Client: My target is a nucleic acid binding protein from Burkholderiaceae: MKKTMFLALALFIASTASGAAELKITAAAMASQYDSESDAASKFTDKPLALTGKLLSLESGLTDDDVVGKLGDDPDTAVRVSFADKASADKVRPRIGQKVTLHCFGAYSTTYPAATDCKFR

The starting nanobody is: QWQLVESGGGLVQAGGSLRLSCTASGFTFRRWIMGWYRQTAGNEREWVAWISTAGYTKYADSVKGRFTISRDNAKNTVYLQMNSLKPEDTAVYYCAAAEAGALFGDEPLYWGQGTPVTVSS

Co-folded model of the target and the binder:
């Protein structure tokens, strides 16, 4: 059984389903911590996030269906967000240039702040 | 410490097949974009294939229809099935890992040591 209340269960994927509160943070604040703290990548890795910022762009990643967004104030310091699926990215596409909130997990990266499995609700 | 270890290379006749494996450790494999590059003597490494965290793929034109990349997240392993091999496929093949949010032109963050493949006529 999983660890939910009277039904604690055991196999994860949903490493974040119930145990950890979602951290509300702006893209600018997340990027600032990466710039100022050497352990930021470790601290954000796998952390569930409600990540808010201006959606600057959506770009194709390394495969054709892998969509990468840049979230923040400046493309050079933006948080790079990978979407859980193409449908999630398509929902947010009309909001390029606007502030959005995405629900993601922090991703390990030393080169830029990153989040993965992002969804637009 | 992270590690990528390739295996499965060797000598094969033209028209033959090989399956390369790359086993990862020291990072959360399922959250990384995995790929293969190859290098012939005196040349830069040439991209061969990518597979995203969601399992989407992309191939270099020179290998489309002959090579298949796949991943097994339970085994922390990425594969390259190489069919209909030609002498020009002769190279050292390298496993590569790219951070979430990687874009075209970014360097992969982790590289394996390489496994040599020789395709004889």
């Amino acid at each position: 059984m999983k660890k939910t209340m009277f039904l604690a269960l055991a196999l994860f994927i949903a490493s974040t389903a119930s145990g950890a509160a979602e951290l509300k943070i702006t893209a600018a604040a997340m990027a600032s911590q990466y710039d100022s703290e050497s352990d930021a990548a470790s601290k954000f890795t796998d952390k569930p996030l409600a990540l808010t910022g201006k959606l600057l762009s959506l770009e194709s990643g390394l495969t054709d269906d892998d969509v990468v967004g840049k979230l923040g104030d400046d493309p050079d310091t933006a948080v790079r967000v990978s979407f859980a699926d193409k449908a999630s990215a398509d929902k947010v596409r009309p909001r390029i240039g606007q502030k959005v909130t995405l629900h993601c997990f922090g991703a390990y990266s030393t080169t830029y702040p990153a989040a993965t499995d992002c969804k637009f609700r | 410490q992270w590690q990528l270890v390739e295996s499965g290379g060797g000598l094969v006749q033209a028209g033959g097949s090989l399956r390369l494996s790359c086993t990862a450790s020291g990072f959360t494999f399922r959250r990384w974009i995995m790929g293969w590059y190859r290098q012939t003597a005196g040349n830069e490494r040439e991209w061969v294939a990518w597979i995203s965290t969601a399992g989407y793929t992309k191939y270099a034109d020179s290998v489309k229809g002959r090579f298949t990349i796949s991943r097994d997240n339970a085994k922390n392993t990425v594969y390259l099935q190489m069919n209909s091999l030609k002498p020009e496929d002769t190279a050292v093949y390298y496993c590569a890992a790219a951070e979430a949010g990687a874009l075209f032109g970014d360097e992969p963050l982790y590289w394996g040591q390489g496994t040599p493949v020789t395709v004889s006529s």

How does it sit?

Consultant: All structures and binding effects here come from computation rather than measurement. Numbering is sequential along each chain, not an antibody scheme.

In the binder's CDR3, E99 hydrogen-bonds to the target's S109–T111 loop, L103 rests against target E59 and V68, and D106 forms a salt bridge with target R80. Binder I33, W50 and A102 gather around target L62. Binder R31 pairs with target D46 and D117, and binder K58 with target D64. Each round is compared with the parent, the best design so far.

Client: Is the A98R variant predicted to bind more strongly or more weakly than the start?

Consultant: Far more weakly. Alanine only grazes target L62, whereas arginine presses against it. New contacts appear elsewhere, but binder K58 loses its salt bridge to target D64. A long, charged side chain probably fits poorly beside this leucine.

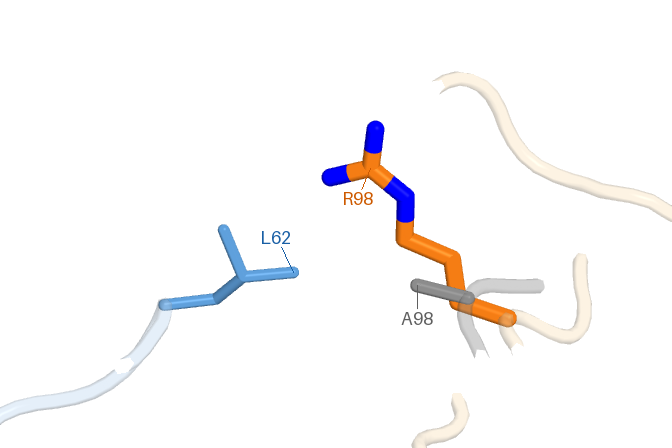
A98R beside target L62, with the old side chain gray, the new one orange and target residues blue. Here and below, any dashes link polar atoms that lie close in one sampled model; only those that persist from model to model count as bonds in the text.

Client: Does W50M favor or disfavor binding?

Consultant: Neither, by prediction, so W50 stays. Methionine keeps this CDR2 position against target L62, suggesting that a flexible hydrophobic chain can stand in for the ring.

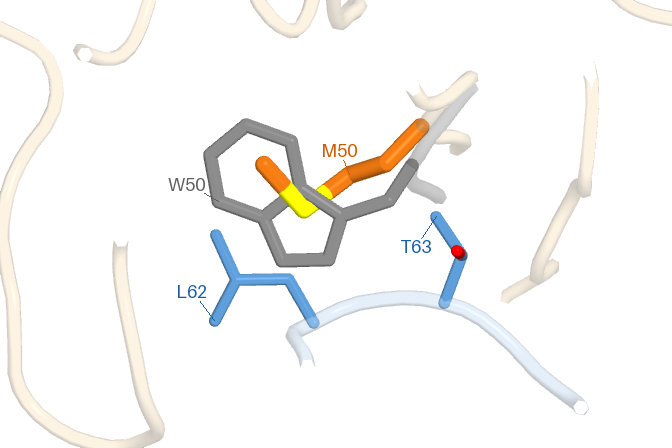
W50M with target L62 and T63.

Client: Could F104P weaken the interaction?

Consultant: Unlikely; it is predicted to strengthen it, and joins the parent. In CDR3, phenylalanine only brushes target L62, while proline settles against target G61. Proline restricts the backbone and may help hold the loop in a suitable shape.

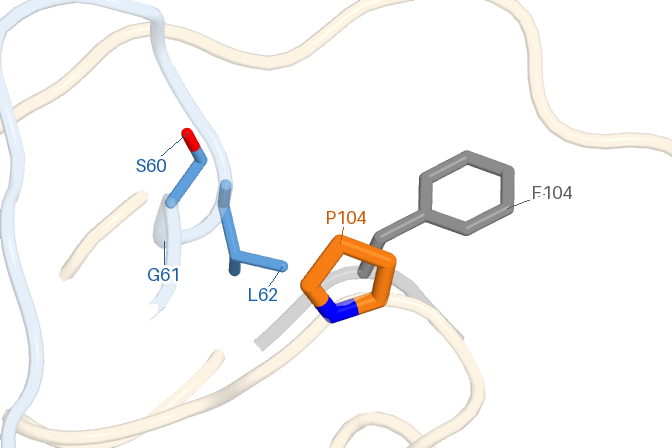
F104P with target S60, G61 and L62.

Client: True or false: A102Y would favor binding over this parent.

Consultant: False; predicted binding falls. Tyrosine keeps alanine's contact with target L62 and its backbone hydrogen bond to target Y112, but the salt bridge from binder K58 to target D64 goes. The ring finds no new partner and may crowd the site.

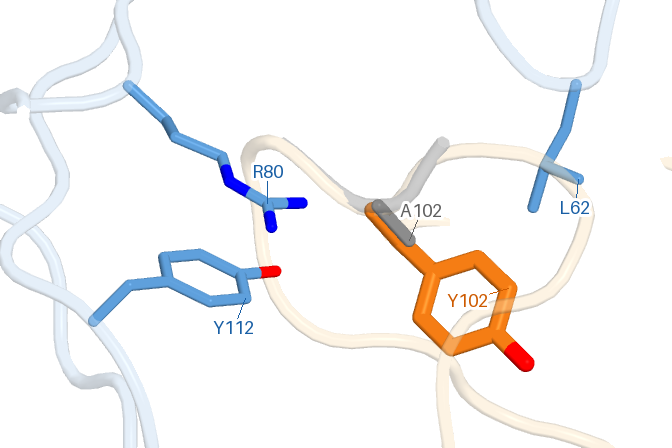
A102Y with target L62, R80 and Y112.

Client: Does A102F weaken binding?

Consultant: Yes, and the predicted loss is large. The contacts with target L62 and Y112 again persist, but binder E99 loses its bond to the target's T110 backbone, and binder L103 leaves target R80. Bulk here may disturb neighboring CDR3 residues, though size alone doesn't explain why phenylalanine fares worse than tyrosine.

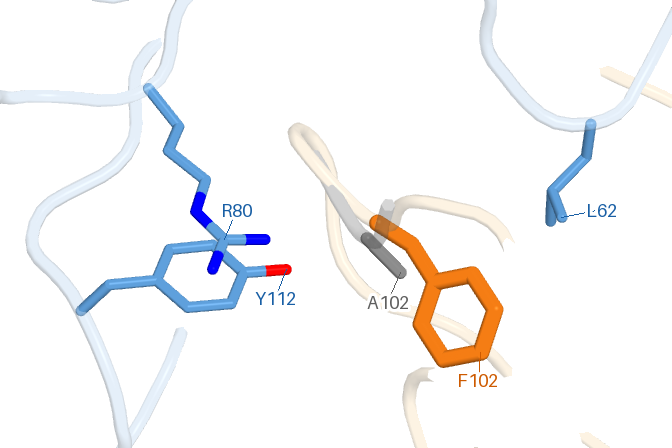
A102F with target L62, R80 and Y112.

Client: Which better describes the L103S variant, a stronger binder or a weaker one?

Consultant: A weaker one, as modelled. Leucine lies against E59, V68 and R80 on the target's strands, while serine only skims target L62 and R80. It is probably too short and polar to cover the valine and the hydrocarbon portions of those charged side chains.

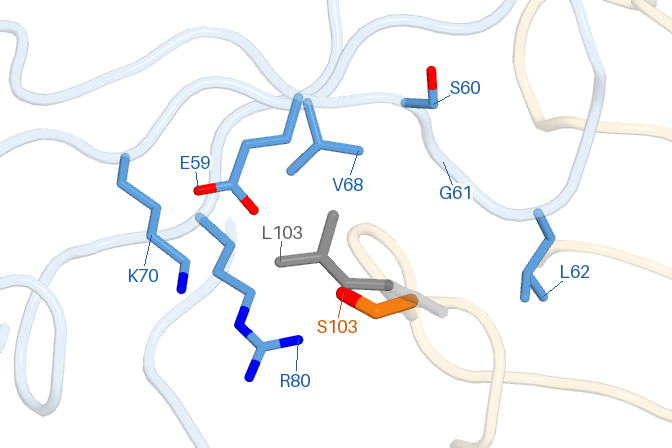
L103S with target E59, L62, V68 and R80.

Client: Would you say W32Y favors or disfavors binding?

Consultant: It favors computed binding and is carried forward with F104P. The contacts don't explain why: in CDR1, tryptophan leans on target Y108, which tyrosine touches only lightly in this model. Binder K58 also loses its salt bridge to target D64, and binder L103 its contact with target R80.

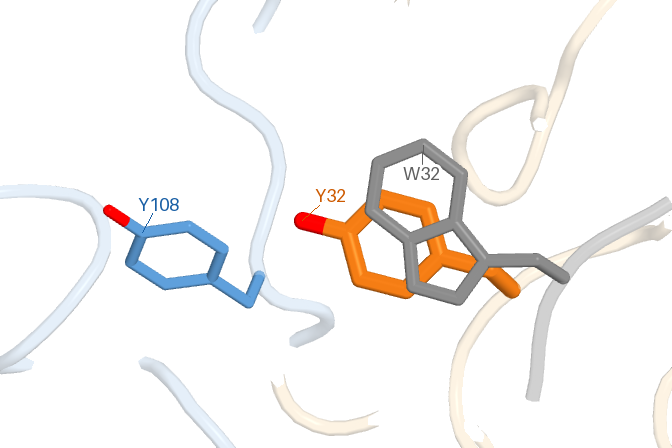
W32Y with target Y108.

Client: Could E99L weaken the interaction?

Consultant: Yes, it is expected to weaken it greatly. In the parent, glutamate hydrogen-bonds to target S109, T110 and T111, including the T110 backbone, and its own backbone bonds to target Y112. Leucine sits against S109 and Y112 without those bonds, probably leaving this hydroxyl-rich loop short of a polar partner.

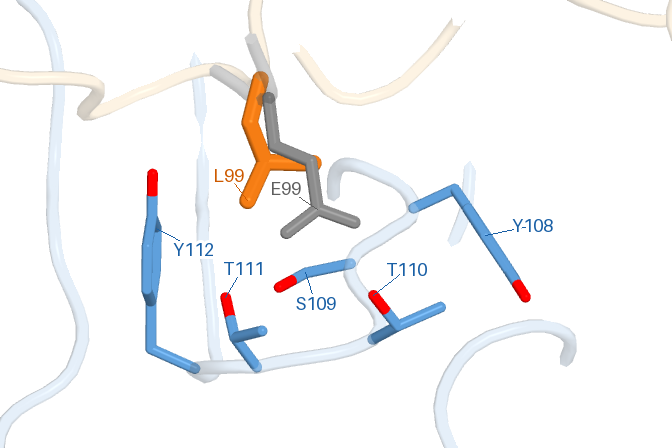
E99L with the target loop from Y108 to Y112.

Client: True or false: Y56S would favor binding.

Consultant: False; predicted binding is about the same, so Y56 stays. This CDR2 tyrosine has only glancing contact with target T63, D64 and D65. Serine nestles against D65 and hydrogen-bonds to its backbone and to T63, but those bonds may merely replace bonds to water.

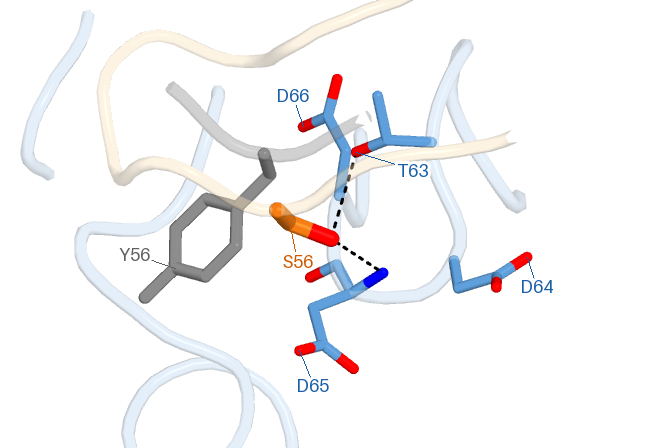
Y56S with target T63, D64, D65 and D66.

Client: Does W50S weaken binding?

Consultant: Yes, in the prediction it does. Serine still contacts target L62, as tryptophan does, but offers much less nonpolar surface. Since methionine is tolerated, the position seems to need hydrophobic bulk, aromatic or not.

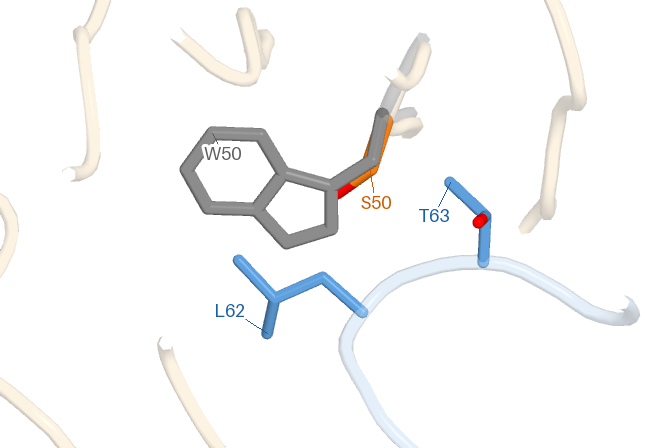
W50S with target L62 and T63.

Client: Is the A102I variant a stronger or a weaker binder than the parent?

Consultant: Weaker, by prediction. Isoleucine preserves alanine's contacts with target L62 and Y112, while binder E99 gains a hydrogen bond to target Y112 and loses the one to the T110 backbone. Branched and aromatic replacements both fall behind, which suggests limited room.

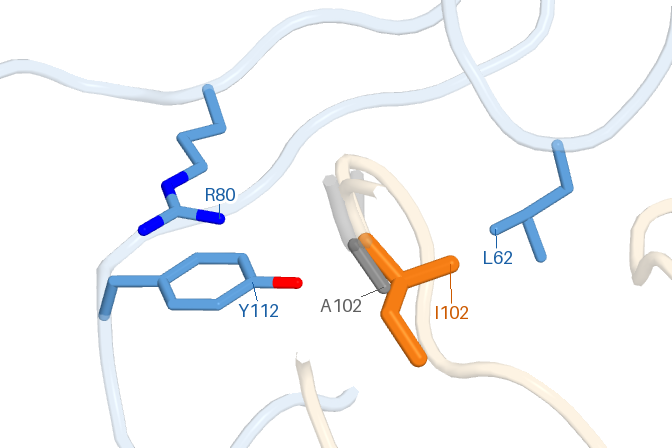
A102I with target L62, R80 and Y112.

Client: Does G101L favor or disfavor binding?

Consultant: Neither, as computed, and G101 stays. Glycine's backbone bonds to target R80 and S82. Leucine keeps the R80 bond, drops the other, and lies across target R80, V81, S82 and A114. There seems to be room here, but the added packing brings no net gain.

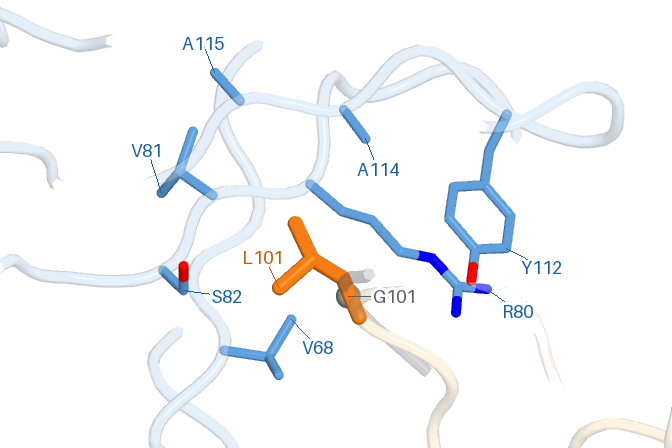
G101L with target R80, V81, S82 and A114.

Client: Could L109A weaken the interaction?

Consultant: Unlikely; it is expected to stay similar, and the parent is unchanged. This CDR3 leucine hardly reaches target T110 and T111, and alanine makes no lasting contact, so there is probably little to lose.

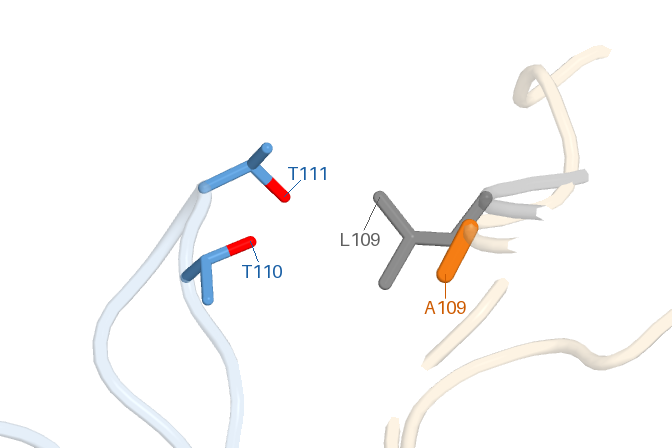
L109A with target T110 and T111.

Client: True or false: L103S would favor binding now that the parent carries W32Y.

Consultant: False; this time the predicted loss is large. Leucine's hold on target E59 and V68 gives way to faint contact with target L62 and R80. Lost nonpolar packing is again the likely cause, though the contacts don't explain the steeper penalty.

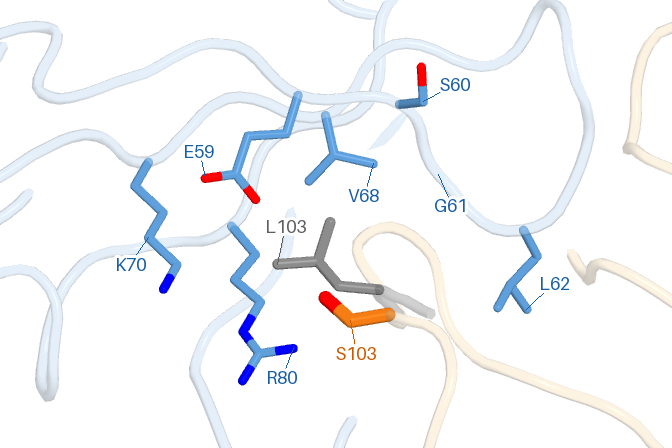
L103S with target E59, L62, V68 and R80.

Client: Does E99R weaken binding?

Consultant: Yes, modelled binding is weaker. Glutamate's hydrogen bonds vanish, and arginine merely grazes target T110, T111 and Y112. Taken with E99L, this suggests that the loop wants a hydrogen-bond acceptor, which neither replacement side chain supplies.

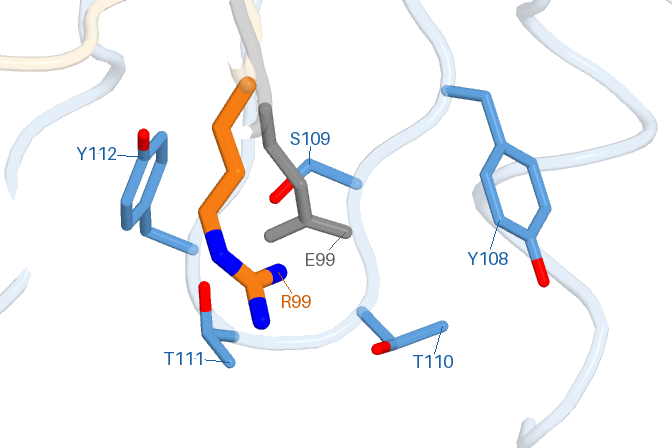
E99R with the target loop from Y108 to Y112.

Client: Which describes the A100V variant, stronger or weaker?

Consultant: Stronger, by prediction, so the substitution is kept. Valine retains alanine's backbone bond to target Y112 and adds packing against target A107, while binder R31 gains contact with target T45. The extra methyl groups plausibly fill a small gap beside CDR3.

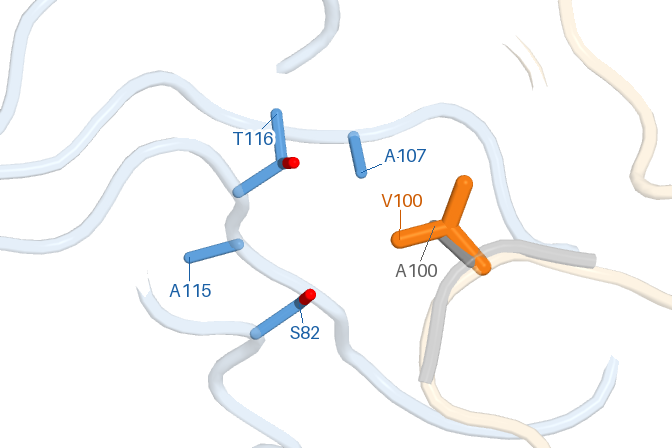
A100V with target S82, A107, A115 and T116.

Client: Which variant ranks best overall?

Consultant: W32Y/A100V/F104P, which has a confidently modelled interface and is predicted to bind far better than the start: QWQLVESGGGLVQAGGSLRLSCTASGFTFRRYIMGWYRQTAGNEREWVAWISTAGYTKYADSVKGRFTISRDNAKNTVYLQMNSLKPEDTAVYYCAAAEVGALPGDEPLYWGQGTPVTVSS

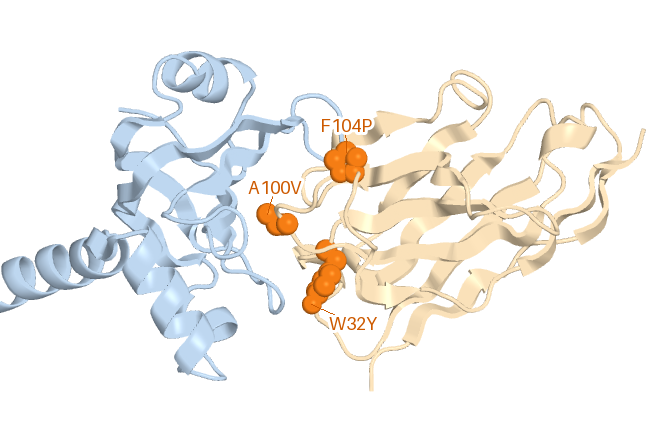
The whole final complex, with the target pale blue, the binder pale orange and the side chains that differ from the start as orange spheres.

Client: What does this target want from a binder?

Consultant: The predictions favor a closely fitted CDR3: glutamate at 99 to accept hydrogen bonds from the target's S109–T111 loop, valine at 100 against target A107, a small alanine at 102 and proline at 104 beside target L62, and leucine at 103 over target E59 and V68. The CDR3 backbone bonds to target R80 and Y112, and binder D106 keeps its salt bridge to R80, though no substitution tests it.

Outside CDR3, they favor tyrosine over tryptophan at 32, next to target Y108, and a sizeable hydrophobic residue at 50, against target L62. Binder positions 56, 101 and 109 tolerate the substitutions tried. They argue against arginine at 98, bulky residues at 102, serine at 50 or 103, and giving up the carboxylate at 99.